# A nanobody against the strands and acidic loops of emfourin

The site on emfourin, a protealysin inhibitor from Janibacter, poses a mixed chemical problem. Its strands interleave small and hydrophobic residues with charged ones, and acidic side chains lie all around them. A binder must cover this surface while repaying the cost of stripping water from its charges. All structures and binding effects described here are computed, not measured.

Target: MGVTPAGEGGAPDPAREQPEPVDGAADAALRLTRTGGVAGLTRTRELTLGELPEPDARAFRSLIEGPQLPRLADEAPPRPDAFCYGLSCERPELDVQVPEAALPQATRRLFERTLRREG

Starting nanobody: QVQLVESGGGLVQAGGTLKLSCAASGSISRIFTMAWYRQAPGKQRELVASITSFGSTSYADSVKGRFTISKDNAENTLYLRMNSLKPEDTAVYYCKAFQFRDYGAETYWGQGTQVTVSS

The predicted pose of the binder on its target:
């Protein structure tokens, strides 16, 4: 039986990200993707929250910081020929895929107008 | 893989100016945002300024009007010009790059450069 040395005084890691809420998700990078549907096309938009109208940015912050999307992703099976939405976020870190049918109507509308806006 | 190397830190009198550089190399074509963070002794790392690949910038309130973030796309170098420096700007300054991947996202940090502002 040997004692494994603890990693006391482990390697300095100044590049290691520390847990900190700093200037929020306001300028965090966000990617919204829609896949599937009858045509099977993919549409993607990459943006920061600061590019969005204030009400939409608030709605995205609520979705990103809350538990709703991860819960929906776990509970809903994909449906053939229906859209599936992906949302990835830099701060906080989030990467979820949610079928269209699982989304509340307000959230689906938010995603659709966001995808349409820079197009 | 993205590698980030900061330079330009040092000791400067209050009211002075410094220009920080962050050279990015490696698989850099997909970088979506770059940013400067700082960490003072005993404090959490905080966002100072960010810039998107499209040139949109954002600043912490504490540095607005004094600091300017910019990026030279030809040299893949991020800059932070710091004017009117104050002792409270003393910190290790870190360069960050963020990119989306096919799944998820990746964040890269530099090793940091010390800025010390004396009275």
């Amino acid at each position: 039986m040997g004692v494994t040395p603890a990693g006391e005084g482990g390697a300095p890691d100044p590049a290691r990200e520390q847990p900190e809420p700093v200037d929020g998700a306001a300028d965090a990078a966000l990617r919204l993707t829609r896949t599937g549907g009858v045509a099977g096309l993919t549409r993607t938009r990459e943006l920061t929250l600061g590019e969005l109208p204030e009400p939409d940015a608030r709605a995205f912050r609520s979705l990103i910081e809350g538990p709703q999307l991860p819960r929906l992703a776990d509970e809903a099976p994909p449906r053939p020929d229906a859209f599936c939405y992906g949302l990835s976020c830099e701060r906080p870190e989030l990467d979820v895929q949610v079928p269209e049918a699982a989304l509340p109507q307000a959230t689906r509308r938010l995603f659709e107008r966001t995808l349409r806006r820079e197009g | 893989q993205v590698q980030l190397v900061e330079s330009g830190g040092g000791l400067v009198q209050a009211g002075g100016t410094l220009k920080l550089s962050c050279a990015a190399s490696g698989s850099i074509s997909r970088i979506f945002t770059m940013a400067w963070y700082r960490q003072a002794p005993g404090k959490q790392r905080e966002l100072v300024a960010s810039i998107t690949s499209f040139g949109s910038t954002s600043y912490a309130d504490s540095v607005k009007g004094r600091f300017t973030i910019s990026k030279d796309n030809a040299e893949n170098t991020l800059y932070l010009r710091m004017n009117s420096l104050k002792p409270e700007d003393t910190a290790v300054y870190y360069c960050k790059a963020f990119q989306f991947r096919d799944y998820g996202a990746e964040t890269y940090w530099g090793q940091g450069t010390q800025v010390t502002v004396s009275s």

Numbering runs sequentially along each chain, without an antibody scheme. Each step applies one or more swaps to the incumbent, the best design so far, and is judged against it.

## The aromatic residues of CDR3 and CDR1

The first step is Phe98Ile, in CDR3, where the ring rests against the target's Ala29 and Glu90. Introduced into the binder, it compromises predicted affinity. No reliable pose emerges. Isoleucine is still hydrophobic, so the flat shape or reach of the ring probably matters.

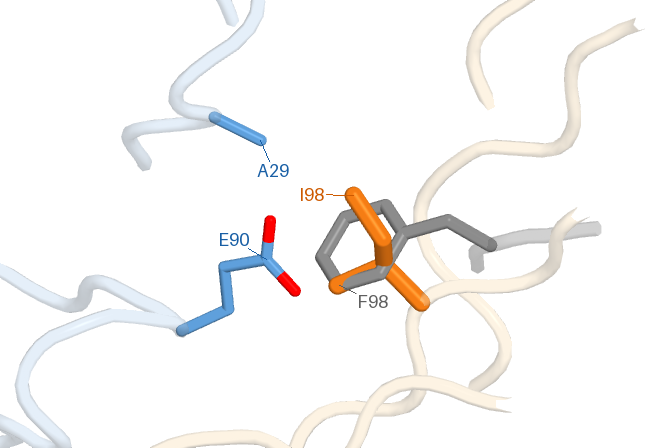
Phe98Ile beside the target's Ala29 and Glu90, with the old side chain gray, the new one orange and target residues blue. The close-ups each come from a single predicted structure, whose polar contacts are dashed; the text follows the consensus of the predictions, so the two can differ.

Phe98Arg comes next, with Phe100His. The binder's Phe100, also in CDR3, lies across the target's Ala29, Leu30, Arg31, Glu46 and Ser88. With both installed, the binder is predicted to be inferior, and its placement becomes uncertain. Both swaps make a nonpolar contact polar, and either could be responsible.

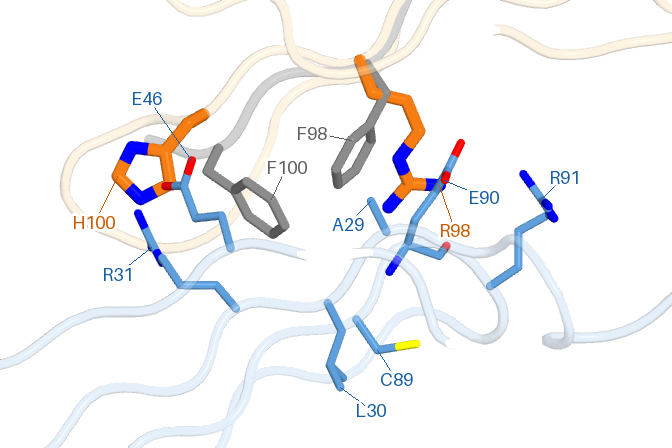
Phe98Arg and Phe100His, laid onto the earlier pose, near target residues including Ala29, Arg31, Glu46 and Glu90.

Phe32Trp, Phe98Asp and Tyr103Arg arrive together. In CDR1, Phe32 covers the target's Ala29, Glu46 and Leu47, while CDR3's Tyr103 only grazes Asp95. Per the model, the combination impairs recognition, leaving no dependable pose. An aspartate near the target's Glu90 may be repelled, though the three effects cannot be separated.

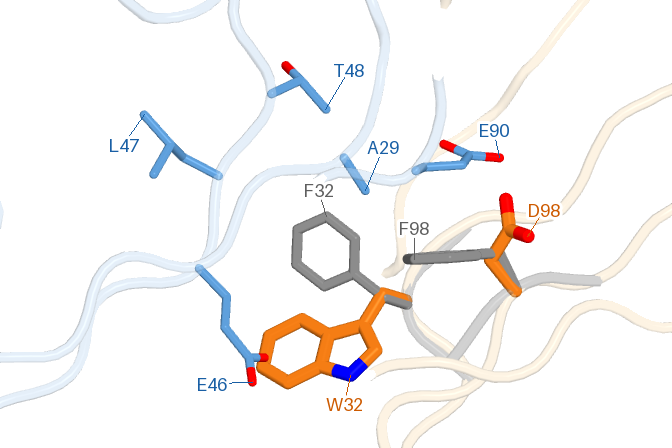
Phe32Trp and Phe98Asp, laid onto the earlier pose, with the target's Ala29, Glu46, Leu47, Thr48 and Glu90.

## CDR2 and the central strands

Ser56Arg changes a CDR2 residue that has no lasting contact with the target. What it does is boost predicted binding, and the variant becomes the incumbent. In a shifted pose, the arginine forms a salt bridge with the target's Asp27, hydrogen-bonds to Thr48 and the Gly50 backbone, and lies against Gly50 and Glu51. Its length and positive charge apparently suit an acidic edge beyond serine's reach.

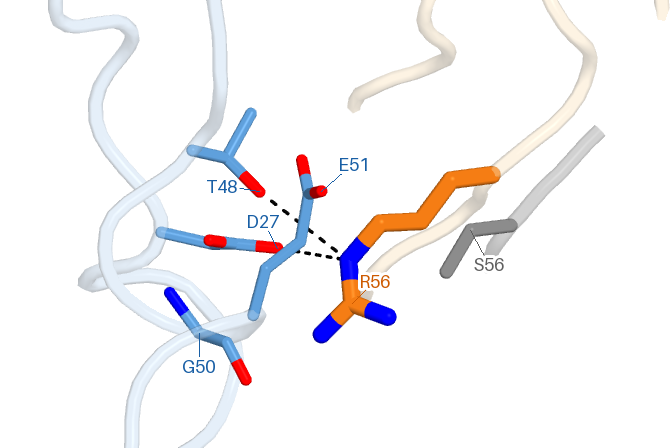
Ser56Arg with the target's Asp27, Thr48, Gly50 and Glu51.

Phe100Asn replaces the ring that spans the target's strands from Ala29 to Ser88. The modelled complex binds far less tightly than the incumbent's and has no well-defined arrangement. This lone swap shows the position's importance: a small amide presumably cannot cover the same surface.

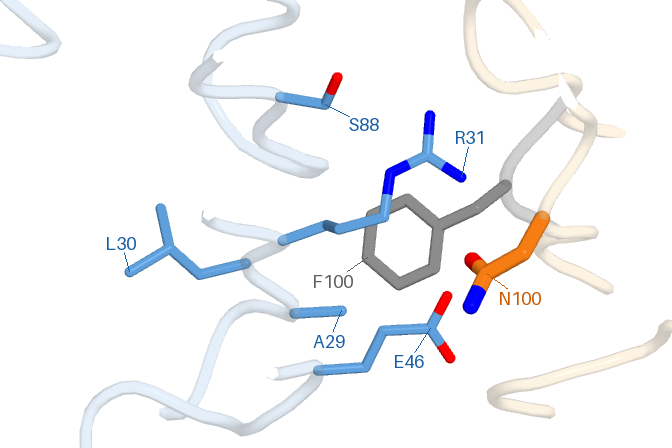
Phe100Asn, laid onto the earlier pose, with the target's Ala29, Leu30, Arg31, Glu46 and Ser88.

Phe54Arg is paired with Arg101Leu. CDR2's Phe54 brushes the target's Glu51, and CDR3's Arg101 makes a backbone hydrogen bond to Arg31. The change seems to hurt predicted binding badly, and docking becomes unreliable. Leucine could in principle keep a backbone bond, so the contacts offer no clear explanation.

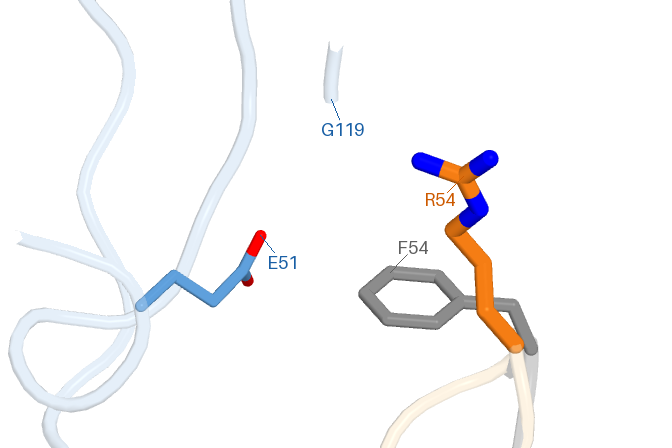
Phe54Arg, laid onto the earlier pose, with the target's Glu51 and Gly119.

## Around Glu90 and Asp95

Lys96Tyr alters a CDR3 residue that forms a salt bridge with the target's Glu90, close to the like charge of Arg91. The swap severely compromises computed affinity, and no trustworthy pose remains. Losing the ion pair, or accommodating a ring, apparently outweighs any relief from repulsion.

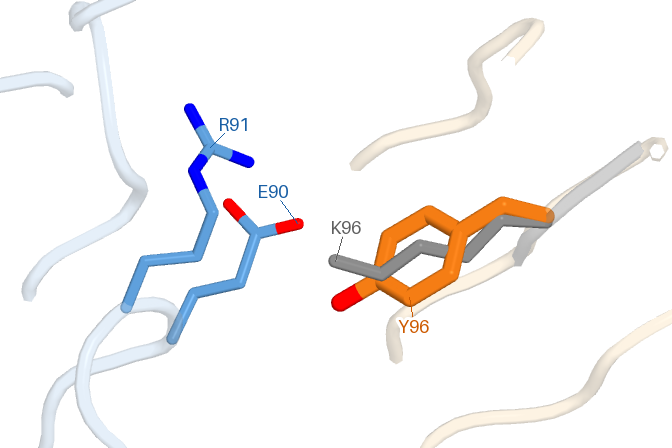
Lys96Tyr, laid onto the earlier pose, with the target's Glu90 and Arg91.

Phe54Pro and Gly104Tyr follow, removing the ring that skims the target's Glu51 and the CDR3 glycine whose backbone bonds to Asp95. With these installed, the binder is expected to prove inferior. The pose moves, Pro54 makes no steady contact, and Tyr104 keeps only a glancing touch on Asp95. The lost hydrogen bond may depend on glycine's flexibility, although proline could also distort CDR2.

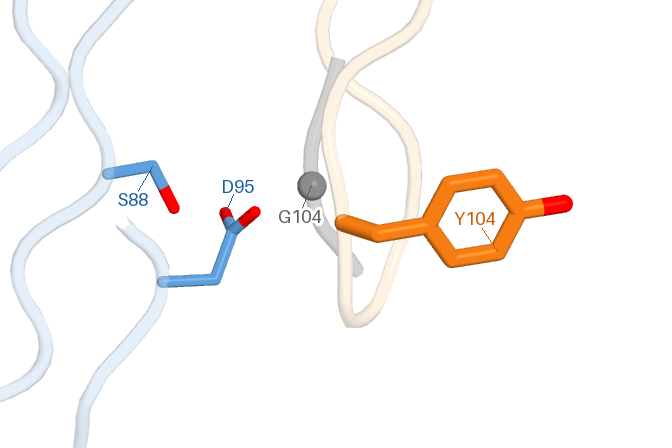
Gly104Tyr with the target's Ser88 and Asp95.

Thr33Tyr enlarges a CDR1 residue in faint contact with the target's Ala29 and Glu90, while Lys96Arg changes Glu90's salt-bridge partner. Per the model, recognition is greatly impaired, with no credible pose. Positive charge at 96 is thus no guarantee, and either larger side chain may crowd this region.

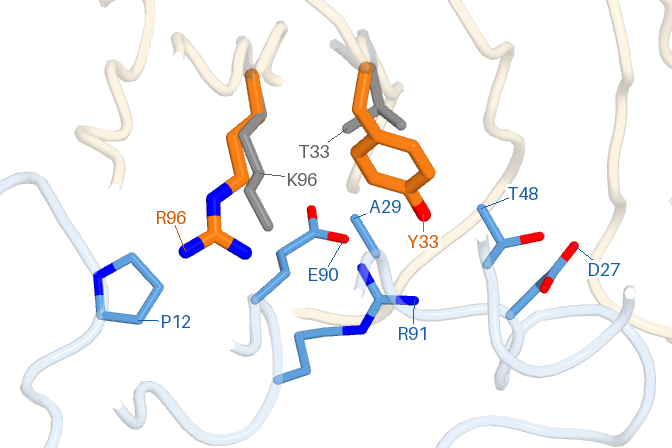
Thr33Tyr and Lys96Arg, laid onto the earlier pose, near target residues including Ala29, Glu90 and Arg91.

## The loop flanks and position 100

Phe54Arg returns, now with Ala105Ser. Phe54 has only its light touch on the target's Glu51, and CDR3's Ala105 has no regular contact. The pair boosts predicted binding, and both swaps enter the incumbent. The pose adjusts, with Arg54 forming a salt bridge to Glu51 and a hydrogen bond to the Glu46 backbone, while Ser105 stays unengaged. Arginine is the likelier contributor, though it is never tested alone. By inference, Arg101Leu probably caused the earlier loss.

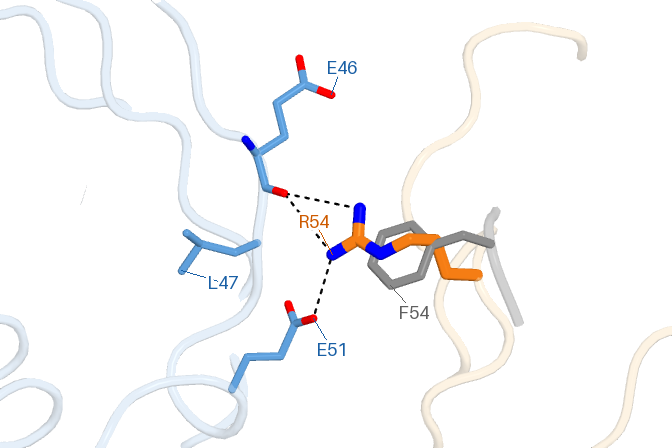
Phe54Arg with the target's Glu46, Leu47 and Glu51.

Phe100Tyr adds a hydroxyl to the ring lying across the target's strands, and Ser105Asn changes a residue that stands clear of them. The resulting complex is predicted to bind far less tightly than the incumbent's, and its geometry is unresolved. Suspicion falls on the hydroxyl, which may lack room or a partner, but the asparagine cannot be excluded.

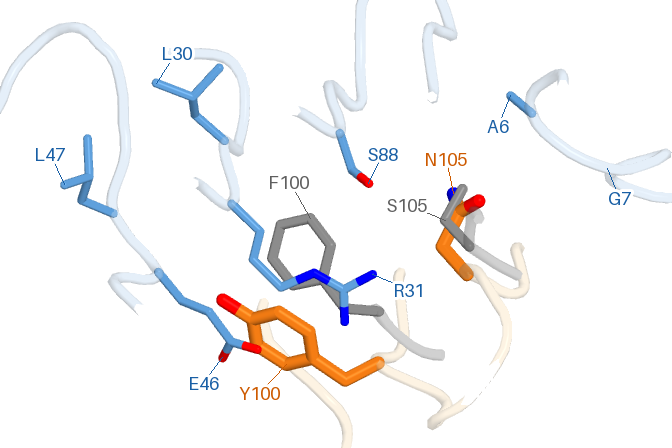
Phe100Tyr and Ser105Asn, laid onto the earlier pose, near target residues including Leu30, Arg31, Glu46 and Ser88.

Ile28Thr and Ser29Asp in CDR1 come with Ser53Asn in CDR2, all at positions without persistent target contact. The change seems to help predicted binding, and all three are carried forward. The pose shifts, yet none of the new residues engages the target, so contacts do not explain the gain.

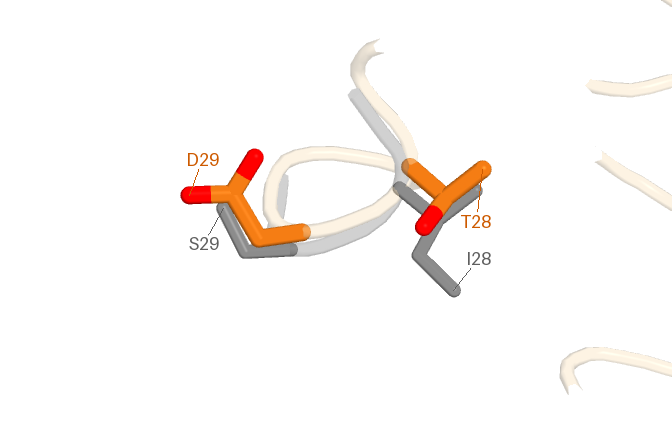
Ile28Thr and Ser29Asp, with no target residue close enough to be drawn.

## The surface around Ala29

Phe32His changes the CDR1 ring that covers the target's Ala29, Glu46 and Leu47. Introduced alone, it lowers predicted affinity. The binder repositions, and histidine retains only the Ala29 contact. A smaller, more polar ring seems to cover this patch less well.

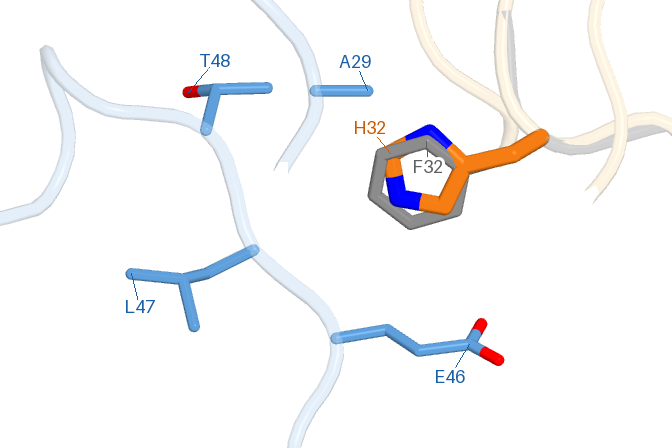
Phe32His, with the old binder laid onto the new pose, beside the target's Ala29, Glu46, Leu47 and Thr48.

Phe32Tyr and Phe100Tyr add hydroxyls to both rings near the target's Ala29 and Glu46, while Ser58Ala trims a CDR2 residue resting on Asp27. With all three installed, the binder is predicted to be far inferior and cannot be placed with confidence. Tyr100 again accompanies a large loss, which strengthens the suspicion without isolating it.

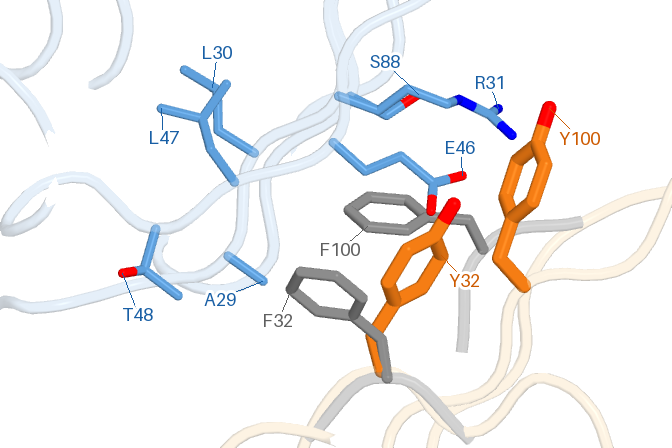
Phe32Tyr and Phe100Tyr, laid onto the earlier pose, near target residues including Ala29, Arg31, Glu46 and Leu47.

Tyr59Asn, at a CDR2 position just touching the target's Gly24, joins Phe98Arg, at the ring against Ala29 and Glu90. Per the model, recognition is severely impaired, and no convincing pose is found. A nearby glutamate apparently does not ensure that arginine can replace a packing ring, though losing Tyr59 may contribute.

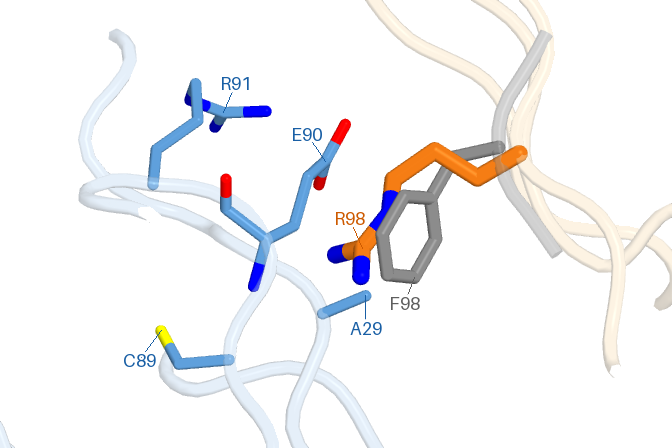
Phe98Arg, laid onto the earlier pose, with the target's Ala29, Cys89, Glu90 and Arg91.

## The CDR3 tip

Asp102Lys, Gly104Tyr and Ser105Arg are made together. Asp102 and Ser105 lightly touch the target's Arg31 and Glu93, respectively, and Gly104 now makes backbone hydrogen bonds to Arg31 and Asp95. Their effect is to reduce predicted binding sharply.

In the altered pose, Lys102 makes a backbone hydrogen bond to Arg31, and Arg105 lies against Glu93, forms a salt bridge with it and bonds to the Leu94 backbone. However, Tyr104 loses glycine's hydrogen bonds, and the binder's Arg56 loses its bond to Thr48. The new contacts apparently fail to repay the disruption of established ones.

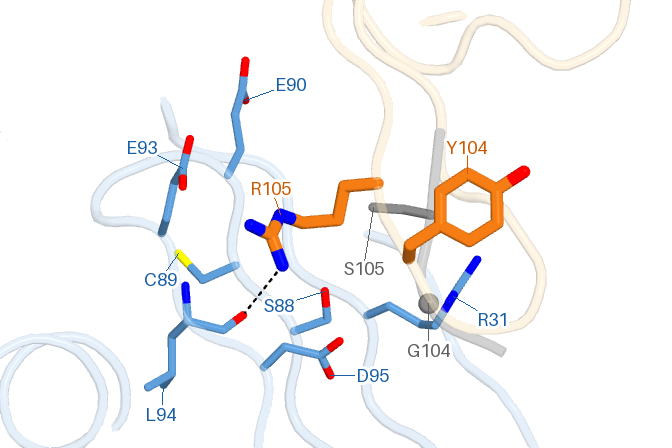
Gly104Tyr and Ser105Arg near target residues including Arg31, Glu93, Leu94 and Asp95.

## What the target asks of a binder

The best design overall carries Ile28Thr, Ser29Asp, Ser53Asn, Phe54Arg, Ser56Arg and Ala105Ser. It is predicted to bind far better than the starting nanobody, with moderate confidence in its modelled interface.

Final nanobody: QVQLVESGGGLVQAGGTLKLSCAASGSTDRIFTMAWYRQAPGKQRELVASITNRGRTSYADSVKGRFTISKDNAENTLYLRMNSLKPEDTAVYYCKAFQFRDYGSETYWGQGTQVTVSS

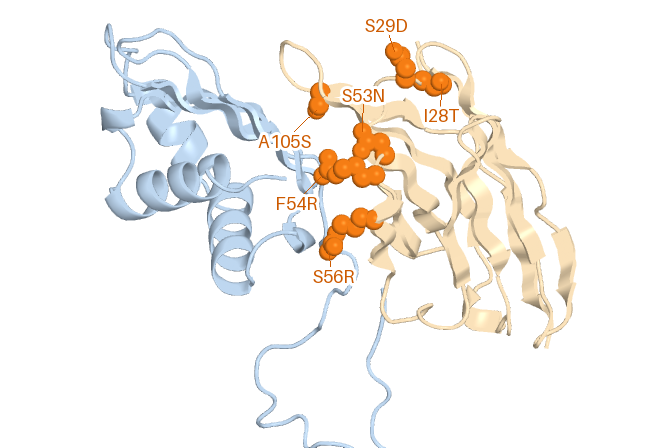
The whole final complex, with the target pale blue, the binder pale orange and side chains that differ from the start as orange spheres.

The predictions favor a nonpolar center with positive charge at its edges. Phenylalanines at binder positions 32, 98 and 100 cover the strands around the target's Ala29, and no variant replacing any of them matches its incumbent. In CDR2, arginine at 56 reaches the target's Asp27 and Thr48, and arginine at 54 pairs with Glu51, while Ser58 rests on Asp27. In CDR3, Lys96 pairs with Glu90, and Arg101 and Gly104 supply backbone hydrogen bonds along Arg31 and Asp95.

The predictions argue against smaller or more polar replacements for the three rings and against tyrosine at 96. On the weaker evidence of combined swaps, they also disfavor tyrosine at 100, bulk at 33 or 104, and leucine at 101. Added positive charge is favored where it reaches an acidic partner while preserving the existing packing and backbone bonds.